Design review of a minibinder against a DUF2442 domain-containing protein

The target is a DUF2442 domain-containing protein from Caproicibacter, and the sequence used here may cover just one domain of it.

Target sequence: MSRIIGVIPHDDYTLTIALSNGDKIILDMRKKVDTIFFQSLKSPEKFRNVHFEDKRIFWDGGTPNLPLGFTLDNILFDMRDE

The site spans a target strand, Asp23 to Leu27, and a helical stretch from Ile75 to Arg80, followed by Asp81. The binder is a 67-residue miniprotein.

Starting sequence: MSVEEFYREVELAKKRGATVTMKEEPDKDKNGKPVLAPFFHIRASPNAPEFVGNIESALRHLKRLRQ

Predicted structure:
């Protein structure tokens, strides 16, 4: 089972997510930072301060019940949702 | 896995609107030496996250997209 081993935030509001098996996911956050939930990440300083743990990606400012972020499963679901 | 199976899955994904491209990217051979190896960039739709992996990972990903 893959886990996140790296997250690189870019100036164009994309993330490169490196997985333990050598795969990568490139996630475009440009539309997401326009939503009410993620709008604080329009600040480049806040966007760059991204964290990861196991299968989670998150930023400061969330709560345990409502993290500011998402999981690998959320991302994989979005990859199928077309 | 066969190369024929991979190309078949690529064509099925493209019919559903996916893009699949190949780029040679840095990797390491079995002795740890740097080489360029083919990596496949797969996006199920224009707004979907992009997957990047080798041919085996790409095949598994393409099969997942069919589900």
């Amino acid at each position: 089972m893959s886990r996140i081993i790296g997250v690189i935030p870019h100036d164009d509001y994309t993330l490169t997510i490196a997985l333990s098996n050598g795969d990568k996911i490139i996630l475009d956050m440009r539309k997401k930072v326009d939503t009410i939930f993620f709008q604080s990440l329009k600040s480049p300083e806040k966007f760059r301060n991204v964290h990861f743990e196991d299968k989670r990606i998150f930023w400061d400012g969330g709560t345990p019940n409502l993290p500011l972020g998402f999981t690998l499963d959320n991302i994989l679901f979005d990859m199928r949702d077309e | 896995m066969s190369v024929e199976e991979f190309y078949r899955e690529v064509e099925l994904a493209k019919k559903r609107g996916a893009t699949v491209t190949m780029k040679e990217e840095p990797d390491k051979d079995k002795n740890g030496k740097p080489v360029l190896a083919p990596f496949f960039h797969i996006r199920a739709s224009p707004n979907a996250p992009e997957f990047v992996g080798n041919i085996e990972s790409a095949l598994r990903h393409l099969k997942r997209l069919r589900q």

All structures and binding outcomes here are computed rather than measured. Each round changes the binder and is compared with the reference, the best design up to that point. The first reference is the starting design, which has no reliably modelled position on the target.

The first round tries Glu50→Phe, in the binder's third strand, and it would seem to leave predicted affinity lower. Neither version docks convincingly, so contacts cannot explain the drop.

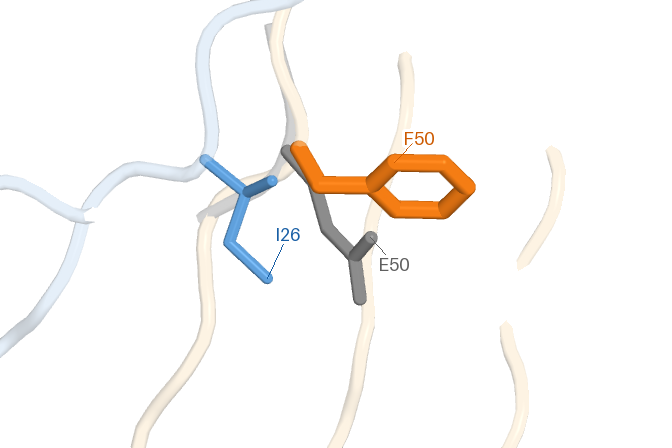
Glu50→Phe beside target Ile26, with the old side chain gray, the new one orange and target residues blue. Each close-up shows one of several predicted models, with close polar atoms joined by dashes; the text goes by what most predictions agree on, which may be fewer bonds.

With Phe51→Trp included, the binder is expected to track the reference closely. The larger ring on the same strand leaves the placement just as uncertain, and Phe51 stays.

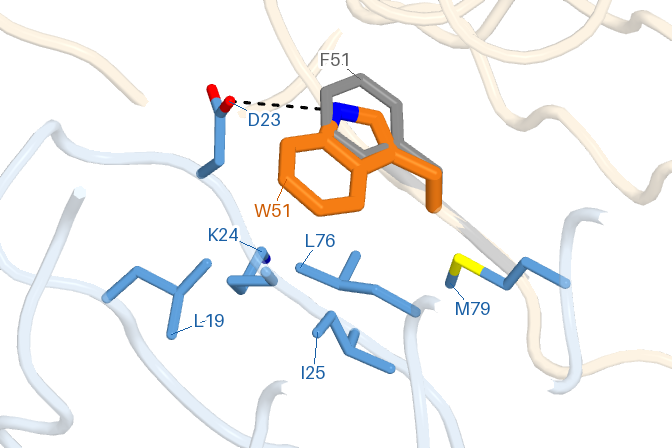
Phe51→Trp with target residues including Asp23, Ile25 and Met79.

Given Phe51→Val, the binder is predicted to bind less readily. Valine may be too small for this position, though there is no trustworthy complex to check that against.

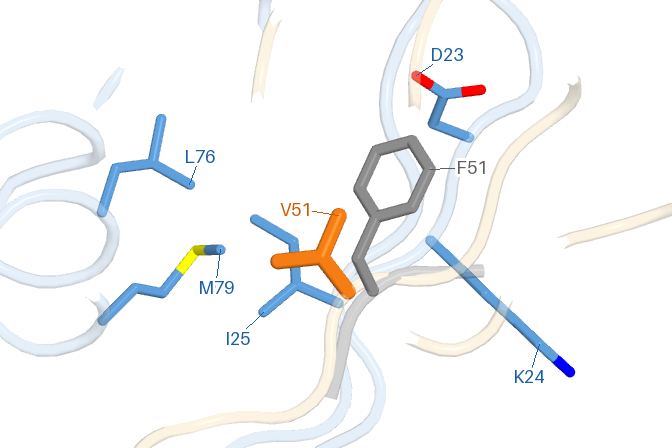
Phe51→Val with target residues including Asp23, Ile25 and Met79.

With Gly53→His, modelled binding comes out weaker than for the reference. This adds a bulky side chain where the strand had none, but the docking remains unresolved and so does the cause.

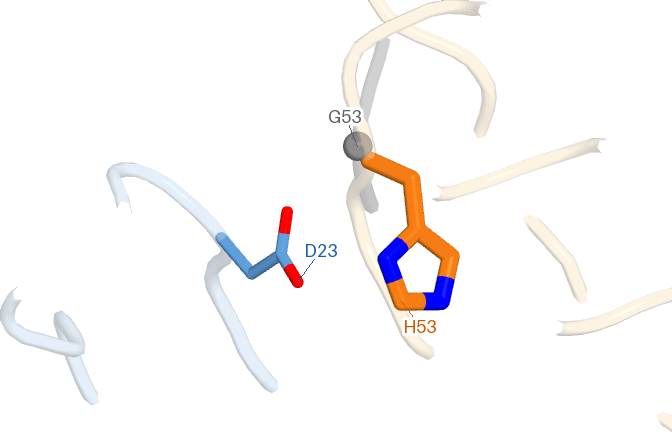
Gly53→His near target Asp23.

Ser45→Arg, in a binder loop, appears to leave predicted affinity far higher. The complex now has a credible arrangement, with Arg45 hydrogen bonding to the backbone of target Asp78 and Arg80. A long, positive donor plausibly suits the carbonyls exposed at the end of a helix. This design becomes the reference.

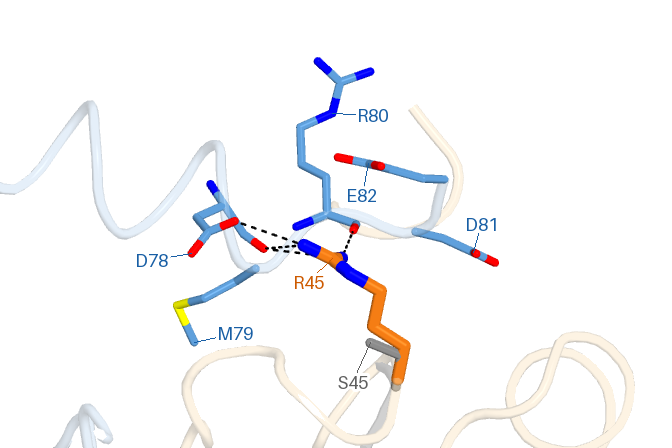
Ser45→Arg with target residues Asp78 through Glu82.

Carrying Pro38→Ala + Arg45→Ser + Phe51→Tyr, the binder is expected to underperform the reference. Position 38 has no lasting target contact either way, and Ser45 loses the arginine's hydrogen bonds. Phe51 lay against target Asp23 and Met79; tyrosine keeps both, reaches Ile25 and hydrogen bonds to Asp23. Elsewhere, binder Arg16 loses its salt bridge to target Asp81, and binder Pro49 leaves Asp78. Losing the arginine is a likely cause, but the changes are not separated.

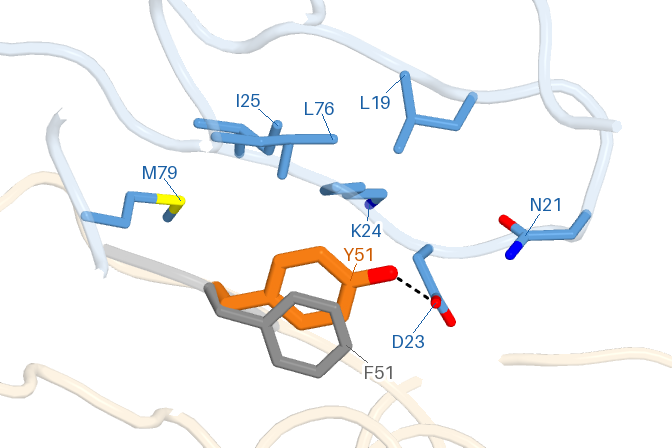
Phe51→Tyr with target residues including Asp23, Ile25 and Met79.

After Glu50→Gln, the binder is predicted to engage the target less readily. Both residues rest on target Ile26 and share a backbone hydrogen bond with it. The visible losses are remote: binder His61 comes off target Met79, and binder Leu65 off Arg80. Removing the charge may shift how the binder sits.

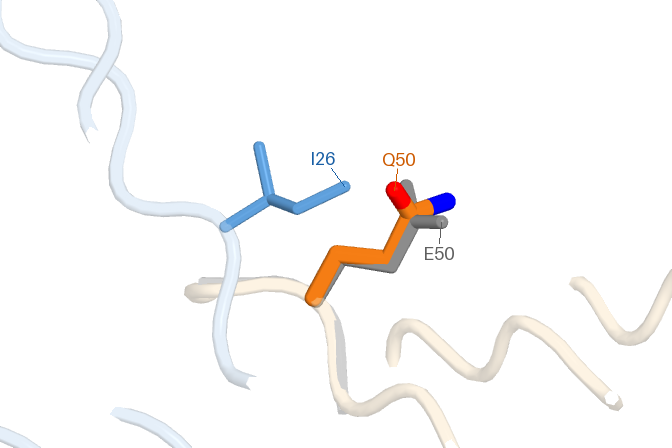
Glu50→Gln beside target Ile26.

With Leu65→Asn, in the binder's second helix, computed binding comes out stronger. Leucine only leaned on target Arg80. Asparagine keeps that contact and hydrogen bonds to the Met79 backbone, while its own backbone bonds to that of Asp81. A small amide seems to suit this exposed stretch of main chain, and Asn65 enters the reference.

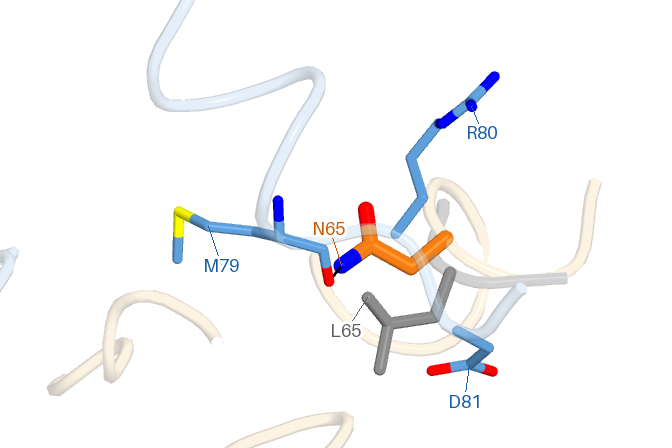
Leu65→Asn with target Met79, Arg80 and Asp81.

It would seem that Val52→Leu leaves predicted affinity much lower. Val52 forms a backbone hydrogen bond with target Lys24 and nestles against Lys24 and Ile26. With leucine, the binder no longer has a dependable placement. Valine's compact, β-branched shape favors strands and probably fits this pairing better.

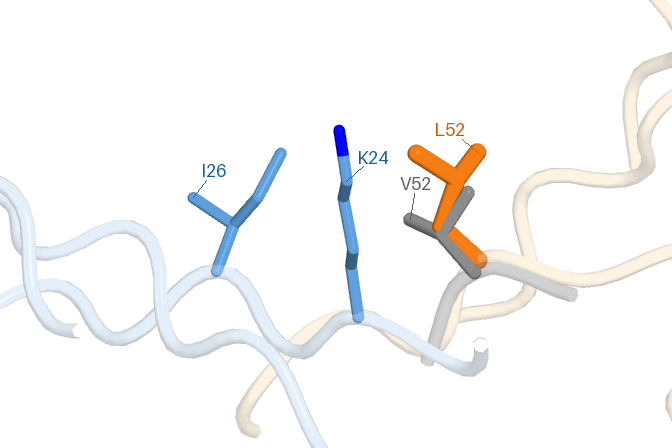
Val52→Leu with target Lys24 and Ile26.

As long as Glu50→Lys is included, the binder is expected to fall far short of the reference. The backbone bond and packing with target Ile26 survive, but binder Val52 loses its hold on Ile26. Phenylalanine, glutamine and lysine all remove the negative charge, and lysine reverses it. That suggests an electrostatic preference, although Glu50 shows no salt bridge to the target.

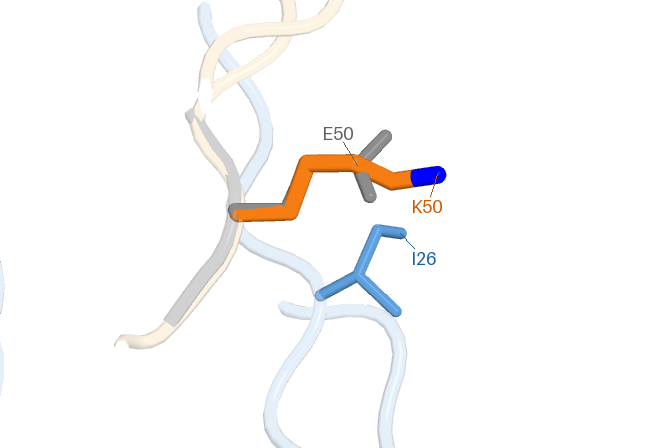
Glu50→Lys beside target Ile26.

Given Arg16→Lys + Arg64→Trp + Asn65→Leu, the binder is predicted to bind more readily. Lys16 gives up the salt bridge to target Asp81, and Leu65 drops the asparagine's hydrogen bonds while staying against Arg80. Arg64 had no persistent target contact, whereas Trp64 lies against Leu76, Met79 and Arg80.

Binder Arg45 also rearranges, gaining a salt bridge to target Asp78 and trading its backbone bond with Arg80 for bonds with Met79 and Asp81. Binder Phe51 leaves Met79. This round alone cannot divide the credit, and all three changes go into the reference.

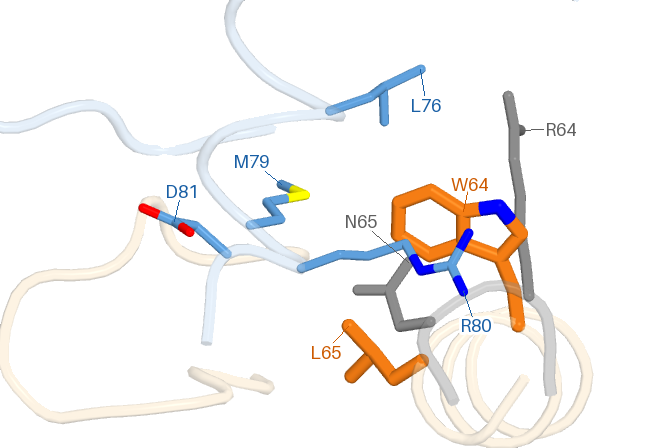
Asn65→Leu + Arg64→Trp with target Leu76, Met79, Arg80 and Asp81.

With Trp64→Arg, modelled binding comes out far weaker. The packing on target Leu76, Met79 and Arg80 disappears, and binder Arg45 loses its salt bridge and its bonds to Met79 and Asp81. Binder Phe51 returns to Met79 without making up the loss. This single reversal isolates Trp64, whose broad ring probably both covers a nonpolar patch and holds the binder where Arg45 can bond fully.

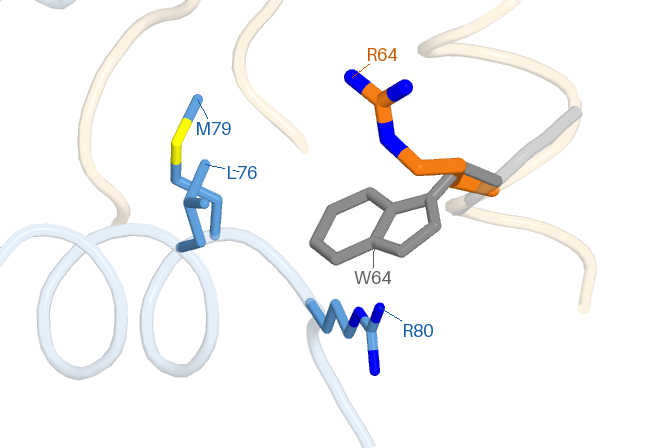
Trp64→Arg with target Leu76, Met79 and Arg80.

Ala44→Trp + Arg45→Glu + Ala48→Met appears to leave predicted affinity much lower. Like the alanines, Trp44 only grazes target Met79, and Met48 only grazes Asp78 and Met79. Glu45 keeps none of the arginine's contacts. Binder Glu25 gains a salt bridge to target Lys24 and binder Leu65 reaches Met79, to little avail. An acid near target Asp78 and Asp81 is a reasonable suspect, but the bulkier neighbors may contribute.

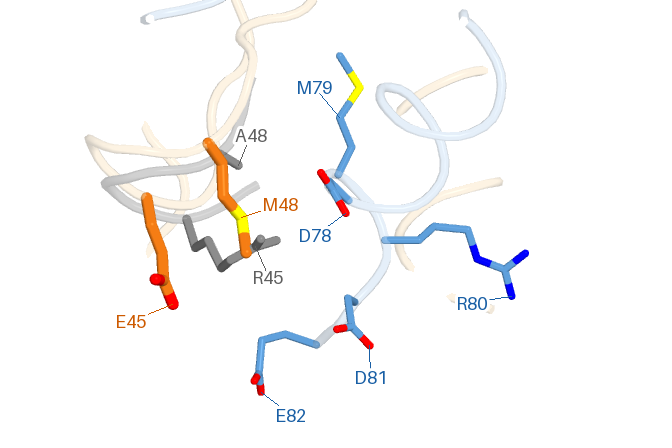
Arg45→Glu + Ala48→Met with target residues Asp78 through Glu82.

With Phe6→Val included, the binder is expected to perform much like the reference. Neither side chain, on the binder's first helix, holds a contact with the target, which fits the outcome. Phe6 stays.

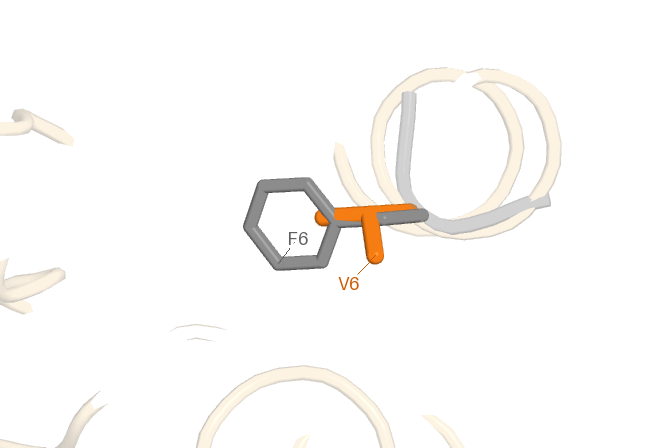
Phe6→Val, with no target residue close enough to be drawn.

After His61→Phe, the binder is predicted to bind about as before. Histidine, on the binder's second helix, just brushes target Met79, while phenylalanine rests against it. The fuller contact brings no clear gain, perhaps because Trp64 already covers that methionine. His61 is kept.

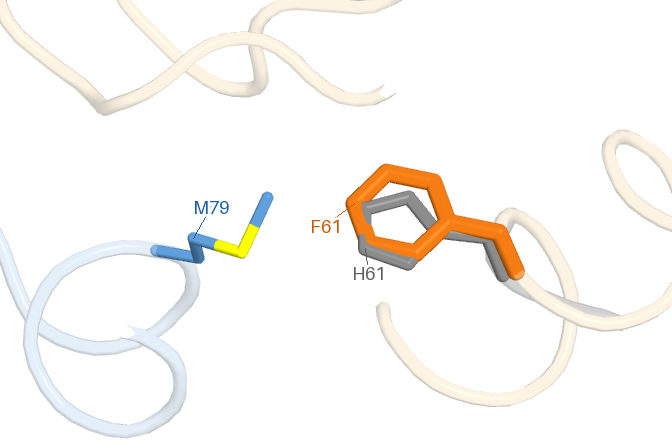
His61→Phe beside target Met79.

With Arg45→Asp, computed binding comes out weaker than for the reference. The salt bridge to target Asp78, the bonds to the Asp78, Met79 and Asp81 backbone, and the packing on Asp81 all go. Aspartate is short and cannot donate these hydrogen bonds. Like serine and glutamate here, it finds no stable partner on the target.

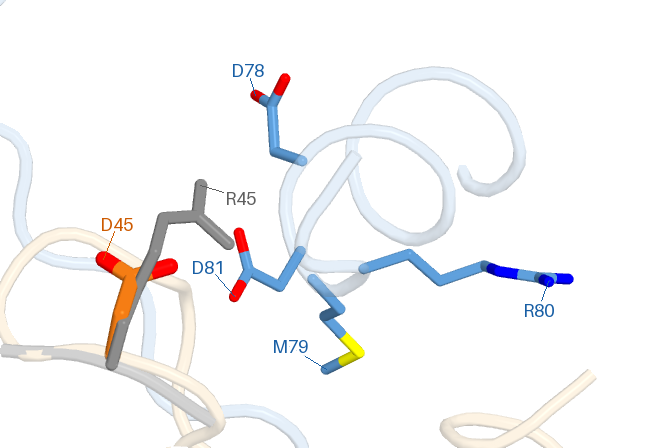
Arg45→Asp with target residues Asp78 through Asp81.

It would seem that Phe51→Leu leaves predicted affinity about where it was. Both side chains sit against target Asp23, so an aromatic ring looks unnecessary. Together with the earlier tryptophan and valine, this hints that moderate bulk is enough. The reference stands.

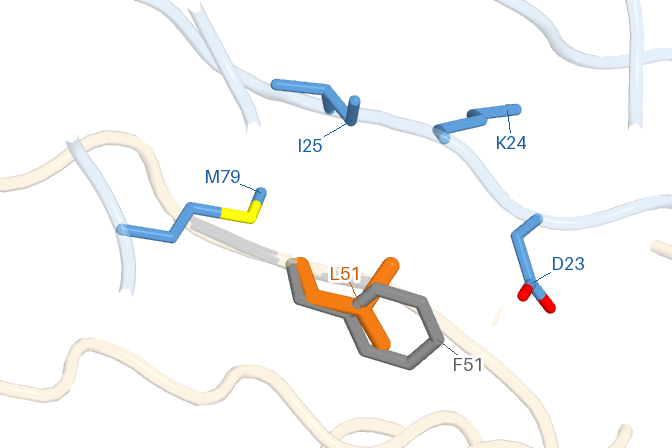
Phe51→Leu with target Asp23, Lys24, Ile25 and Met79.

The best design overall is the reference set by Arg16→Lys + Arg64→Trp + Asn65→Leu. It differs from the start by Arg16→Lys + Ser45→Arg + Arg64→Trp, since position 65 has returned to leucine. Its interface is confidently modelled, and it is predicted to bind far better than the starting design.

Final sequence: MSVEEFYREVELAKKKGATVTMKEEPDKDKNGKPVLAPFFHIRARPNAPEFVGNIESALRHLKWLRQ

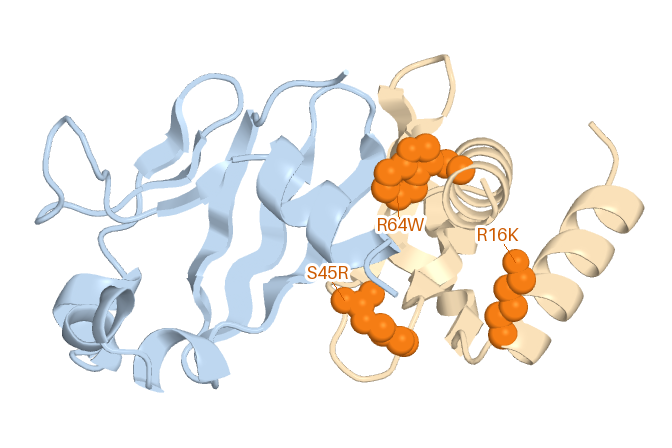
The whole final complex, with the target pale blue, the binder pale orange and side chains that differ from the start as orange spheres.

The predictions favor a binder that grips the end of the target's helix while pairing with its strand. At the helix, they call for a long, positive hydrogen-bond donor, binder Arg45, facing target Asp78 and the nearby backbone, and a broad aromatic, binder Trp64, over target Leu76, Met79 and Arg80. At the strand, they favor binder Glu50 and Val52, whose backbones pair with target Ile26 and Lys24.

Around these, binder Pro49 sits against target Leu27, Ile75, Asp78 and Met79, Ser57 hydrogen bonds to target Asp23, and the Gln67 backbone bonds to target Arg80, though none of the three is varied. Binder position 51 accepts phenylalanine or leucine, and position 61 histidine or phenylalanine. Asparagine at 65 is favored over leucine alongside Arg64 but is untested with Trp64, and Lys16 has no demonstrated benefit of its own.

The predictions argue against short or acidic side chains at binder position 45, arginine at 64, leucine at 52 and removing the acid at 50, above all replacing it with lysine. Valine at 51 and histidine at 53 are also disfavored, on weaker evidence from designs that never dock reliably.